The starting design is a nanobody of 118 residues that sits against an iron-sulfur cluster assembly protein from Desmospora, using all three CDR loops and a little of its framework.

Target sequence: MEVIIEPNTHQRLMECRPTTDAALRLAALHEGCGCGATLLYEMNWDLPQPDDLRQEVGSITVVVDRESALYFDSTLQVEHLPDANGFSLKSANQIYLSNTAL

Starting nanobody: QVQLVESGGGLVQAGGSLRLSCAASGSIARILYVGWYRQAPGKQRDFLAVIFLTGNTDYADSVKGRFTISRDNAKNTAYLQMNSLKVEDTAVYYCAAKFAGEGGGKYWGQGTQVTVSS

Modelled complex:
Amino acid sequence: MEVIIEPNTHQRLMECRPTTDAALRLAALHEGCGCGATLLYEMNWDLPQPDDLRQEVGSITVVVDRESALYFDSTLQVEHLPDANGFSLKSANQIYLSNTAL
Amino acid sequence: QVQLVESGGGLVQAGGSLRLSCAASGSIARILYVGWYRQAPGKQRDFLAVIFLTGNTDYADSVKGRFTISRDNAKNTAYLQMNSLKVEDTAVYYCAAKFAGEGGGKYWGQGTQVTVSS
Repeated sequence: MEVIIEPNTHQRLMECRPTTDAALRLAALHEGCGCGATLLYEMNWDLPQPDDLRQEVGSITVVVDRESALYFDSTLQVEHLPDANGFSLKSANQIYLSNTAL
Repeated sequence: QVQLVESGGGLVQAGGSLRLSCAASGSIARILYVGWYRQAPGKQRDFLAVIFLTGNTDYADSVKGRFTISRDNAKNTAYLQMNSLKVEDTAVYYCAAKFAGEGGGKYWGQGTQVTVSS
């Protein structure tokens, strides 16, 4: 899994993170019960865990737990949205989050 | 409209303890993280502690071992237990919280005064 963060987005992420130890966690969460469960995607700050998949993008660490990783494409893009004052998470095939505050 | 309200501040002697609360109202969304900060007169606002949705915590070196952050998700409330207080802990204490959801917001409380006397 490769996460692309352009320099302007990287700078905004550094300004937003609550501590220098915080990593950007990408997660896919199951909502509901049974076979029809819906996936909810989240992007938020968290501390890295030993079993996380990790990628360093500049001074930002991106982490994904092993279960969540199954639901993301191999290449992801995190972008700052200046007009919305938030961030998006997407791949070439899918928008996971169109705008979230960090 | 989301509001964060700090409470539990006051006057305490050095070596004493206080427990601050940060209660959220006006939102049904999950809180992704809560942070505690403080600002002494003439100083910049300093980070103290953060608790994430996973329960993981982090602390500034100046308070590690003395302060403990916790949260009660059912009550949408976070706490800062402050032990072994020192005169230099005198400040206005603020909480901030980030709420889940697309377009979810980050909010600050108005602050509570903590004064530690020698």

Residues are numbered sequentially along each chain, without an antibody numbering scheme. All the structures and binding effects here come from calculation, and none has been measured.

In CDR2, Phe52 lies against the target's Pro18, Trp45, Asp46 and Leu47, while Thr54 and Asn56 hydrogen bond to its Asp46. From CDR1, Tyr33 rests on the target's Trp45, and from CDR3, Lys98 meets its last residues, Ala101 and Leu102. Each variant is built on the best design so far, called the template, and compared with it.

## Positions 54 and 98

What happens with histidine in place of Thr54 and tryptophan in place of Lys98? The variant comes out behind in the prediction. Threonine hydrogen bonds to the target's Asp46, and lysine to the backbone of its Ala101. With two rings in their place, the nanobody has no reliable pose. Crowding is plausible, but either substitution could be responsible.

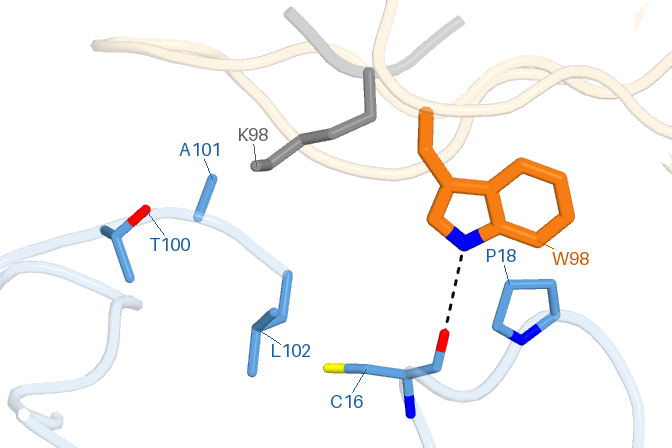
Tryptophan in place of Lys98 near the target's Ala101 and Leu102, with the old side chain gray, the new one orange and target residues blue. Throughout, dashed lines are the polar contacts of just the one model drawn; the text goes by what most predictions agree on, which may be fewer bonds.

## Positions 33 and 101

How does the design fare with phenylalanine in place of Tyr33 and aspartate in place of Gly101? The modelled interface improves greatly. Tyrosine rests on the target's Trp45, and phenylalanine reaches its Pro18 as well. Losing the hydroxyl may suit the ring to these nonpolar neighbors.

Gly101 only grazes the target's Thr100, and aspartate finds no lasting partner. Elsewhere, the nanobody's Leu32 settles on target Ala101 and its Val50 on target Thr19, while its Asn56 leaves target Leu47. The gain belongs to the pair, and both substitutions enter the template.

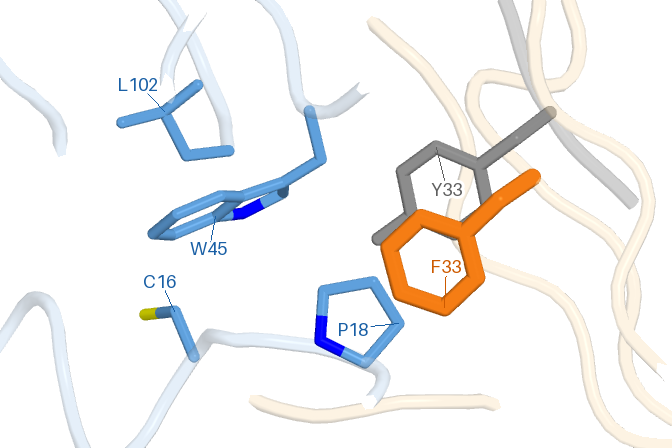
Phenylalanine in place of Tyr33, with the target's Cys16, Pro18, Trp45 and Leu102.

## Positions 53 and 104

What about isoleucine in place of Leu53, with asparagine in place of Gly104? The prediction is essentially unchanged. Both original residues hardly meet the target, whereas isoleucine leans on its Asn44 and asparagine hydrogen bonds to its Asn85. New contacts need not bring a net gain, perhaps because polar groups give up water to form them. The template stays.

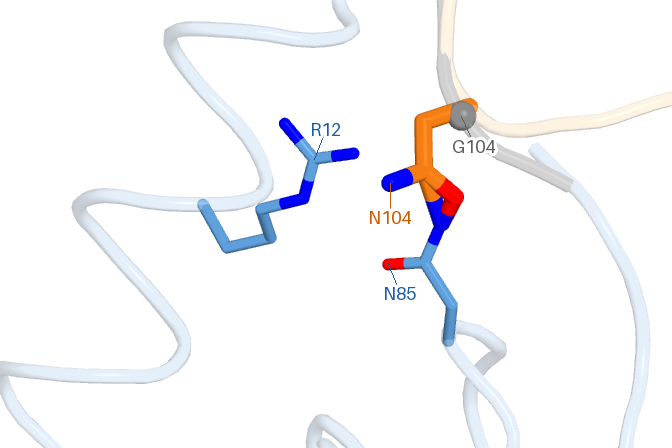
Asparagine in place of Gly104, with the target's Arg12 and Asn85.

## Positions 54 and 103

What follows from leucine in place of Thr54 and lysine in place of Gly103? The calculation strongly disfavors this variant and cannot place it with confidence. Leucine has no hydroxyl to offer the target's Asp46. Lysine puts a long, charged chain where CDR3 had a flexible glycine just brushing the target's Asn85. Either could unsettle the complex.

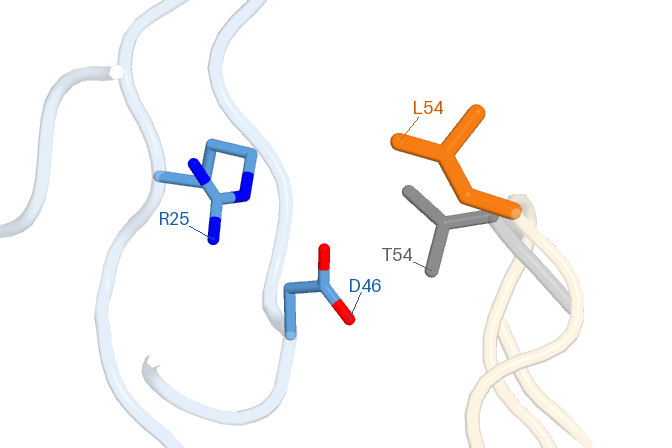
Leucine in place of Thr54, with the target's Arg25 and Asp46.

## Positions 32 and 53

How do serine in place of Leu32 and phenylalanine in place of Leu53 affect things? They are predicted to impair binding severely. Leu32 lies against the target's Ala101, and Leu53 skims its Glu42 and Asn44. The variant removes nonpolar surface at one position and adds bulk at the other, but its pose is too uncertain to show which matters.

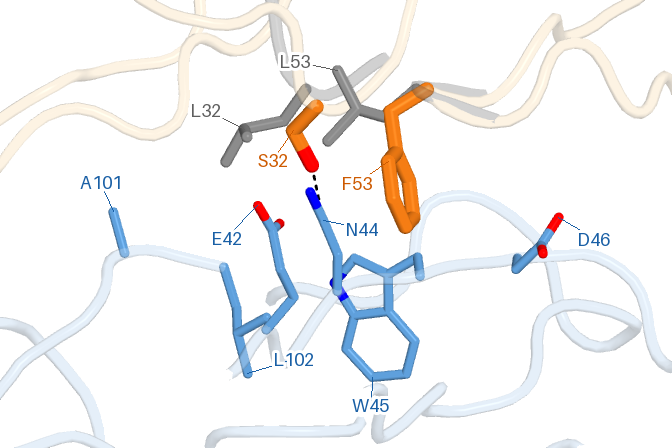
Serine in place of Leu32 and phenylalanine in place of Leu53, with target residues including Glu42, Asn44 and Ala101.

## Position 98

What does arginine in place of Lys98 do by itself? The modelled interface deteriorates. In this template, lysine rests on the target's Leu102. Arginine keeps that contact, hydrogen bonds to the Leu102 backbone and reaches the target's Cys16, but it also brings its positive charge near the target's Arg12. Repulsion may outweigh the additions, and lysine stays.

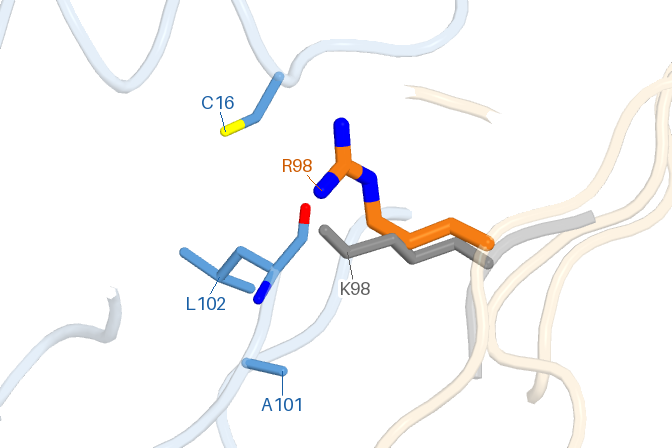
Arginine in place of Lys98, with the target's Cys16, Ala101 and Leu102.

## Position 32

And phenylalanine in place of Leu32? It comes out far behind in the prediction. Leucine's contact with the target's Ala101 gives way to a complex with no dependable arrangement. Both side chains are hydrophobic, so the size or flat shape of the ring is the likelier difficulty.

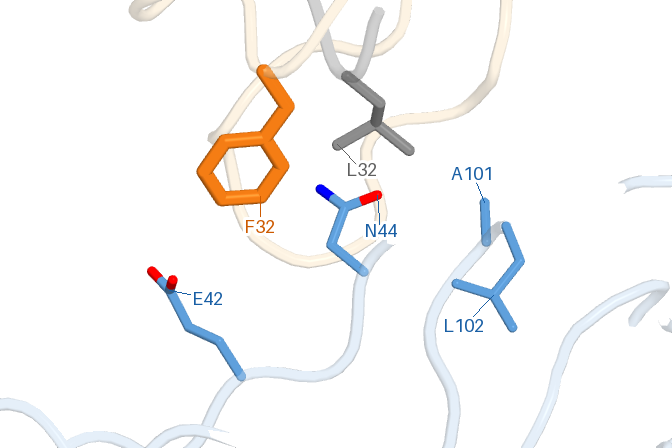
Phenylalanine in place of Leu32, with the target's Glu42, Asn44, Ala101 and Leu102.

## Positions 52 and 54

What comes of tryptophan in place of Phe52 and isoleucine in place of Thr54? Predicted binding suffers badly, and no trustworthy pose emerges. Phe52 nestles among the target's Ala22, Trp45, Asp46 and Leu47, where a larger ring may not fit. Isoleucine, meanwhile, cannot supply threonine's hydrogen bond to Asp46. The two effects cannot be separated here.

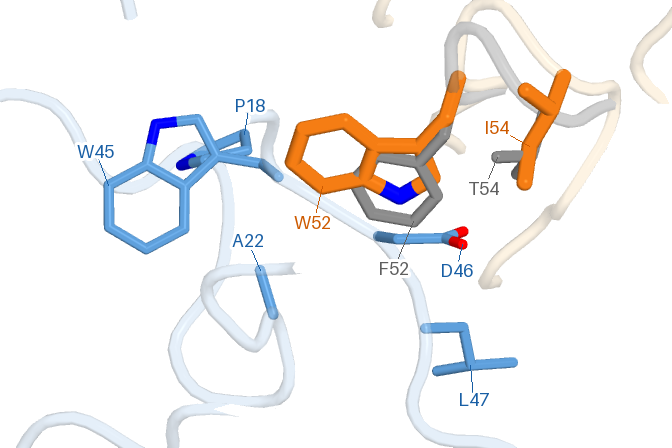
Tryptophan in place of Phe52 and isoleucine in place of Thr54, laid onto the earlier design's pose beside the target's Trp45, Asp46 and Leu47.

## Positions 54 and 56

How does serine in place of Thr54 combine with arginine in place of Asn56? The pair is favored by the calculation. Serine keeps the hydrogen bond to the target's Asp46, although it gives up threonine's packing there. Asparagine also hydrogen bonds to Asp46, but arginine forms a salt bridge with it, lies along the target's Leu47 and Gln49, and hydrogen bonds to the latter. The nanobody's Phe52 also regains contact with target Pro18.

A hydroxyl and a positive charge make natural partners for a carboxylate, which may compensate for arginine's closeness to the target's Arg25. Both substitutions are carried forward, their individual shares unknown.

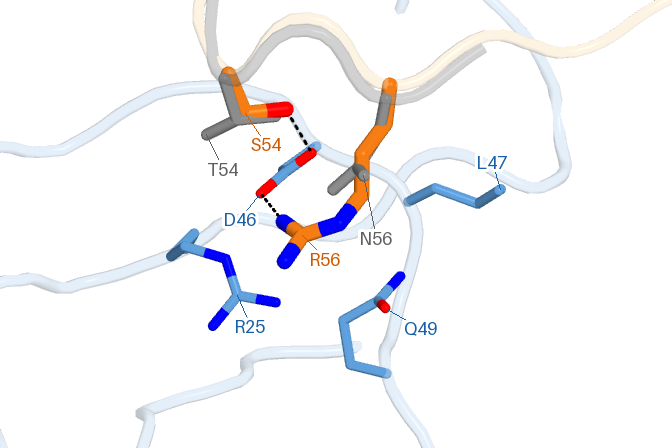
Serine in place of Thr54 and arginine in place of Asn56, with the target's Arg25, Asp46, Leu47 and Gln49.

## Positions 52 and 103

What is the effect of proline in place of Phe52 and alanine in place of Gly103? The modelled interface deteriorates sharply, leaving the nanobody's position in doubt. Proline is too small to span the patch that phenylalanine covers between the target's Pro18 and Leu47, and it constrains the backbone. Gly103 makes a backbone hydrogen bond to the target's Asn85, which could depend on glycine's flexibility. Either substitution might account for the loss.

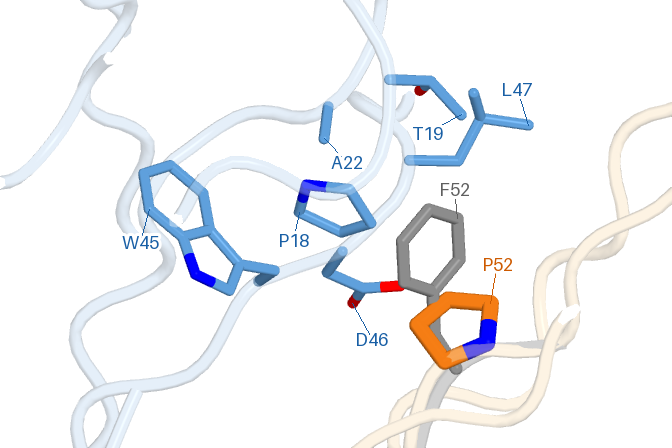
Proline in place of Phe52, laid onto the earlier design's pose near the target's Pro18, Trp45 and Leu47.

## Position 98 on the current template

With CDR2 altered, how does arginine in place of Lys98 fare? It again comes out behind in the prediction. As before, it extends lysine's contact with the target's Leu102 by a backbone hydrogen bond and touches the target's Cys16, while approaching its Arg12. The changes in CDR2 appear to leave this local charge conflict intact.

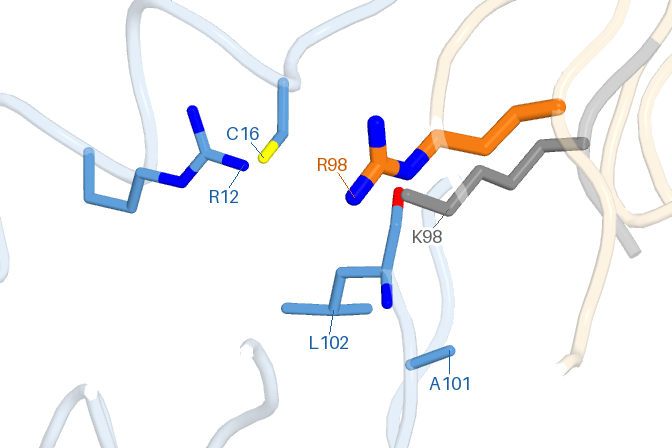
Arginine in place of Lys98, with the target's Arg12, Cys16, Ala101 and Leu102.

## Positions 52 and 53

What about tryptophan in place of Phe52 alongside threonine in place of Leu53? The calculation disfavors them heavily. Phe52 is closely engaged around the target's Trp45 and Leu53 only brushes its Asn44, but the variant has no settled pose to compare. Tryptophan has now appeared in two such variants, which casts suspicion on its bulk without isolating it.

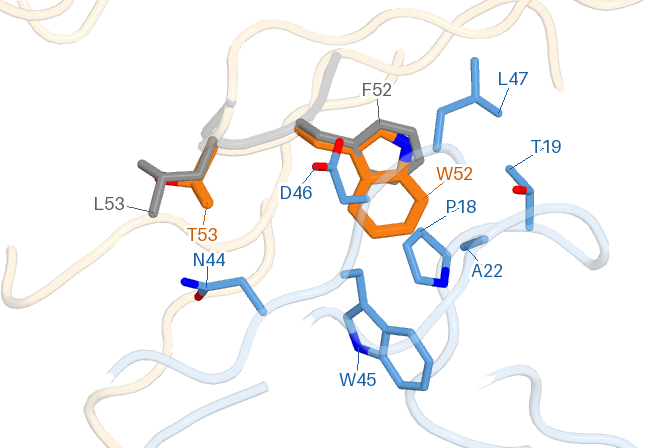
Tryptophan in place of Phe52 and threonine in place of Leu53, laid onto the earlier design's pose by the target's Asn44, Trp45, Asp46 and Leu47.

## Positions 56 and 102

What happens with glutamate in place of Arg56 and aspartate in place of the nanobody's Glu102? Binding is predicted to be much weaker, and the docking becomes uncertain. Glutamate puts a negative charge where arginine paired with the target's Asp46, so repulsion is a reasonable suspect. Glu102 scarcely touches the target's Ala101, though shortening it may contribute too.

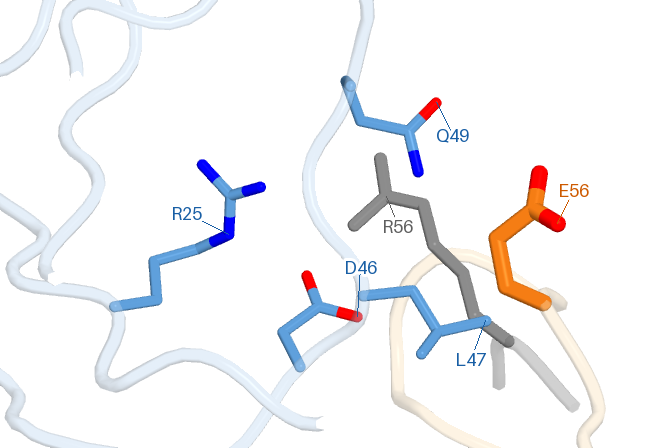
Glutamate in place of Arg56, with the target's Arg25, Asp46, Leu47 and Gln49.

## Positions 52 and 100

How do histidine in place of Phe52 and methionine in place of the nanobody's Ala100 perform? They fall far behind in the prediction, with no convincing pose. Histidine offers a smaller, more polar ring to the largely nonpolar patch around the target's Trp45. Methionine adds bulk where alanine just grazes the target's Ala101. Every replacement of Phe52 has fared poorly, though always with a companion substitution.

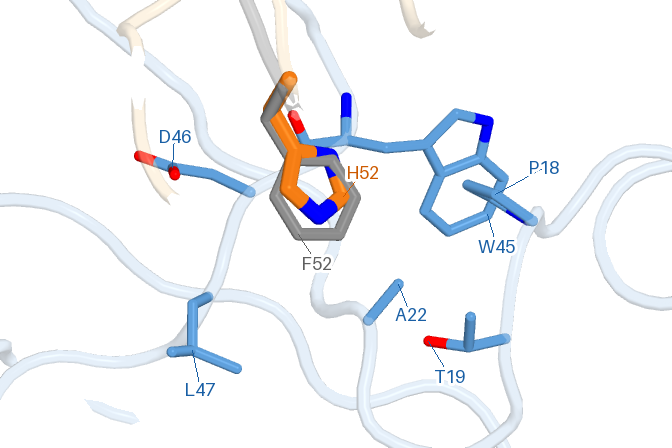
Histidine in place of Phe52, laid onto the earlier design's pose near the target's Pro18, Trp45 and Leu47.

## An amide at position 98

What does glutamine in place of Lys98 bring? It is predicted to impair binding. Glutamine rests on the target's Leu102 as lysine does, while the nanobody's Phe52 loses touch with target Pro18. A neutral side chain cannot be repelled by the target's Arg12, so repulsion is not a general explanation at this position. Lysine's particular combination of charge and slender shape may matter, but the contacts leave that open.

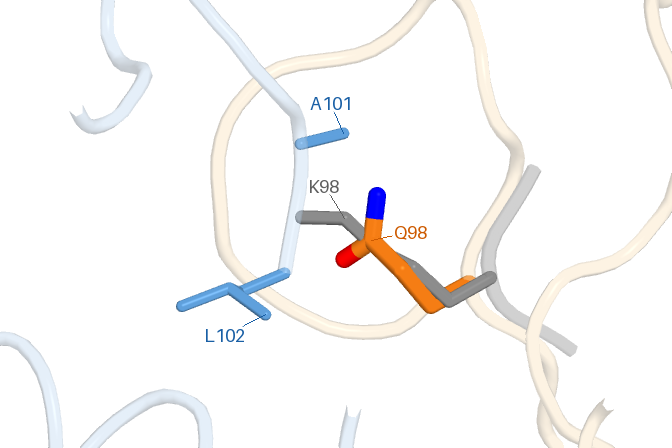
Glutamine in place of Lys98, with the target's Ala101 and Leu102.

## Position 53

What does threonine in place of Leu53 do alone? The calculation disfavors it by a wide margin. Leucine makes only glancing contact with the target's Asn44, and threonine has no persistent contact, which hardly explains so large an effect. Leucine may help support the loop itself. The result also means that tryptophan need not be the cause of the earlier loss when paired with this threonine.

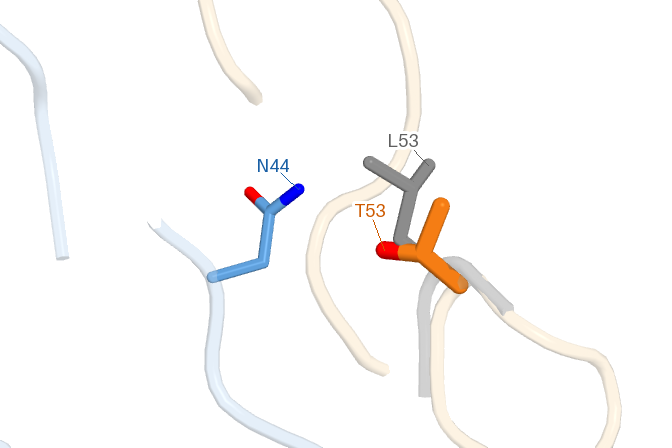
Threonine in place of Leu53, with the target's Asn44.

## Position 58

What changes with tyrosine in place of Asp58? The variant comes out ahead in the prediction. Aspartate touches the target's Leu47 but sits near another negative charge, the target's Asp21. Tyrosine lies against Thr19, Asp21 and Leu47, and hydrogen bonds to Asp21. Turning a likely repulsion into a hydrogen bond, with a ring to add packing, probably explains the gain.

Nearby, the nanobody's Tyr37 gains a hydrogen bond to the backbone of target Pro18. Its Val50 shifts from target Thr19 to Pro18, which Phe52 no longer touches. Tyr58 joins the template.

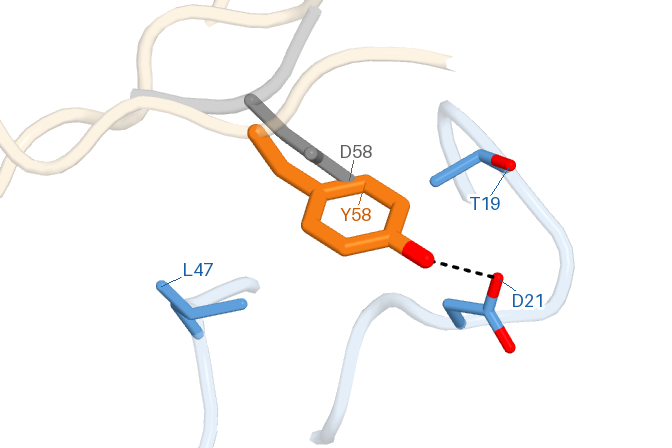
Tyrosine in place of Asp58, with the target's Thr19, Asp21 and Leu47.

## Position 104

And serine in place of Gly104? The modelled interface holds about level. Both residues make the same backbone-to-backbone hydrogen bond with the target's Asn85, so the small side chain seems to be accommodated without adding anything. The template keeps glycine.

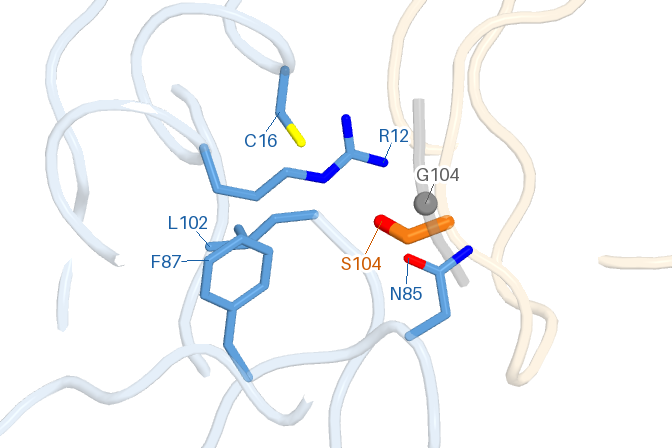
Serine in place of Gly104, with the target's Arg12, Asn85 and Phe87.

## The resulting design

The best design is the template carrying Phe33, Ser54, Arg56, Tyr58 and Asp101. It comes out far ahead of the starting nanobody in the prediction, and its interface is modelled with confidence.

Final nanobody: QVQLVESGGGLVQAGGSLRLSCAASGSIARILFVGWYRQAPGKQRDFLAVIFLSGRTYYADSVKGRFTISRDNAKNTAYLQMNSLKVEDTAVYYCAAKFADEGGGKYWGQGTQVTVSS

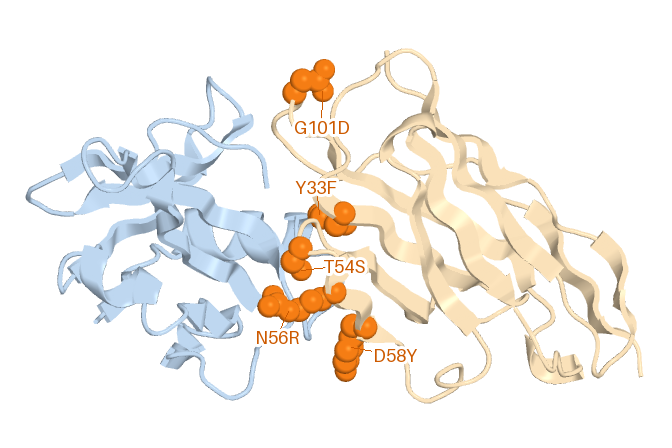
The whole final complex, with the target pale blue, the nanobody pale orange and the side chains that differ from the start as orange spheres.

## What this target wants

The predictions favor nonpolar packing around the target's Pro18, Trp45 and Leu47, supplied by the nanobody's Phe33, Val50 and Phe52. Beside this patch, the target's acidic residues call for complementary partners: a small hydroxyl side chain at position 54 and arginine at 56 for Asp46, and tyrosine at 58 for Asp21.

At the target's C-terminal end, the calculation prefers the nanobody's Leu32 against Ala101 and its Lys98 against Leu102. Hydrogen bonds to the target's backbone from Tyr37, Gly104 and Lys106 round out the interface, and position 104 also tolerates serine.

The clearest things to avoid, each disfavored on its own, are phenylalanine at 32, threonine at 53, and arginine or glutamine at 98. Acidic side chains facing the target's aspartates also look unfavorable. Paired substitutions give weaker grounds for caution about replacing Phe52 or Gly103, or putting a larger side chain without a hydroxyl at 54.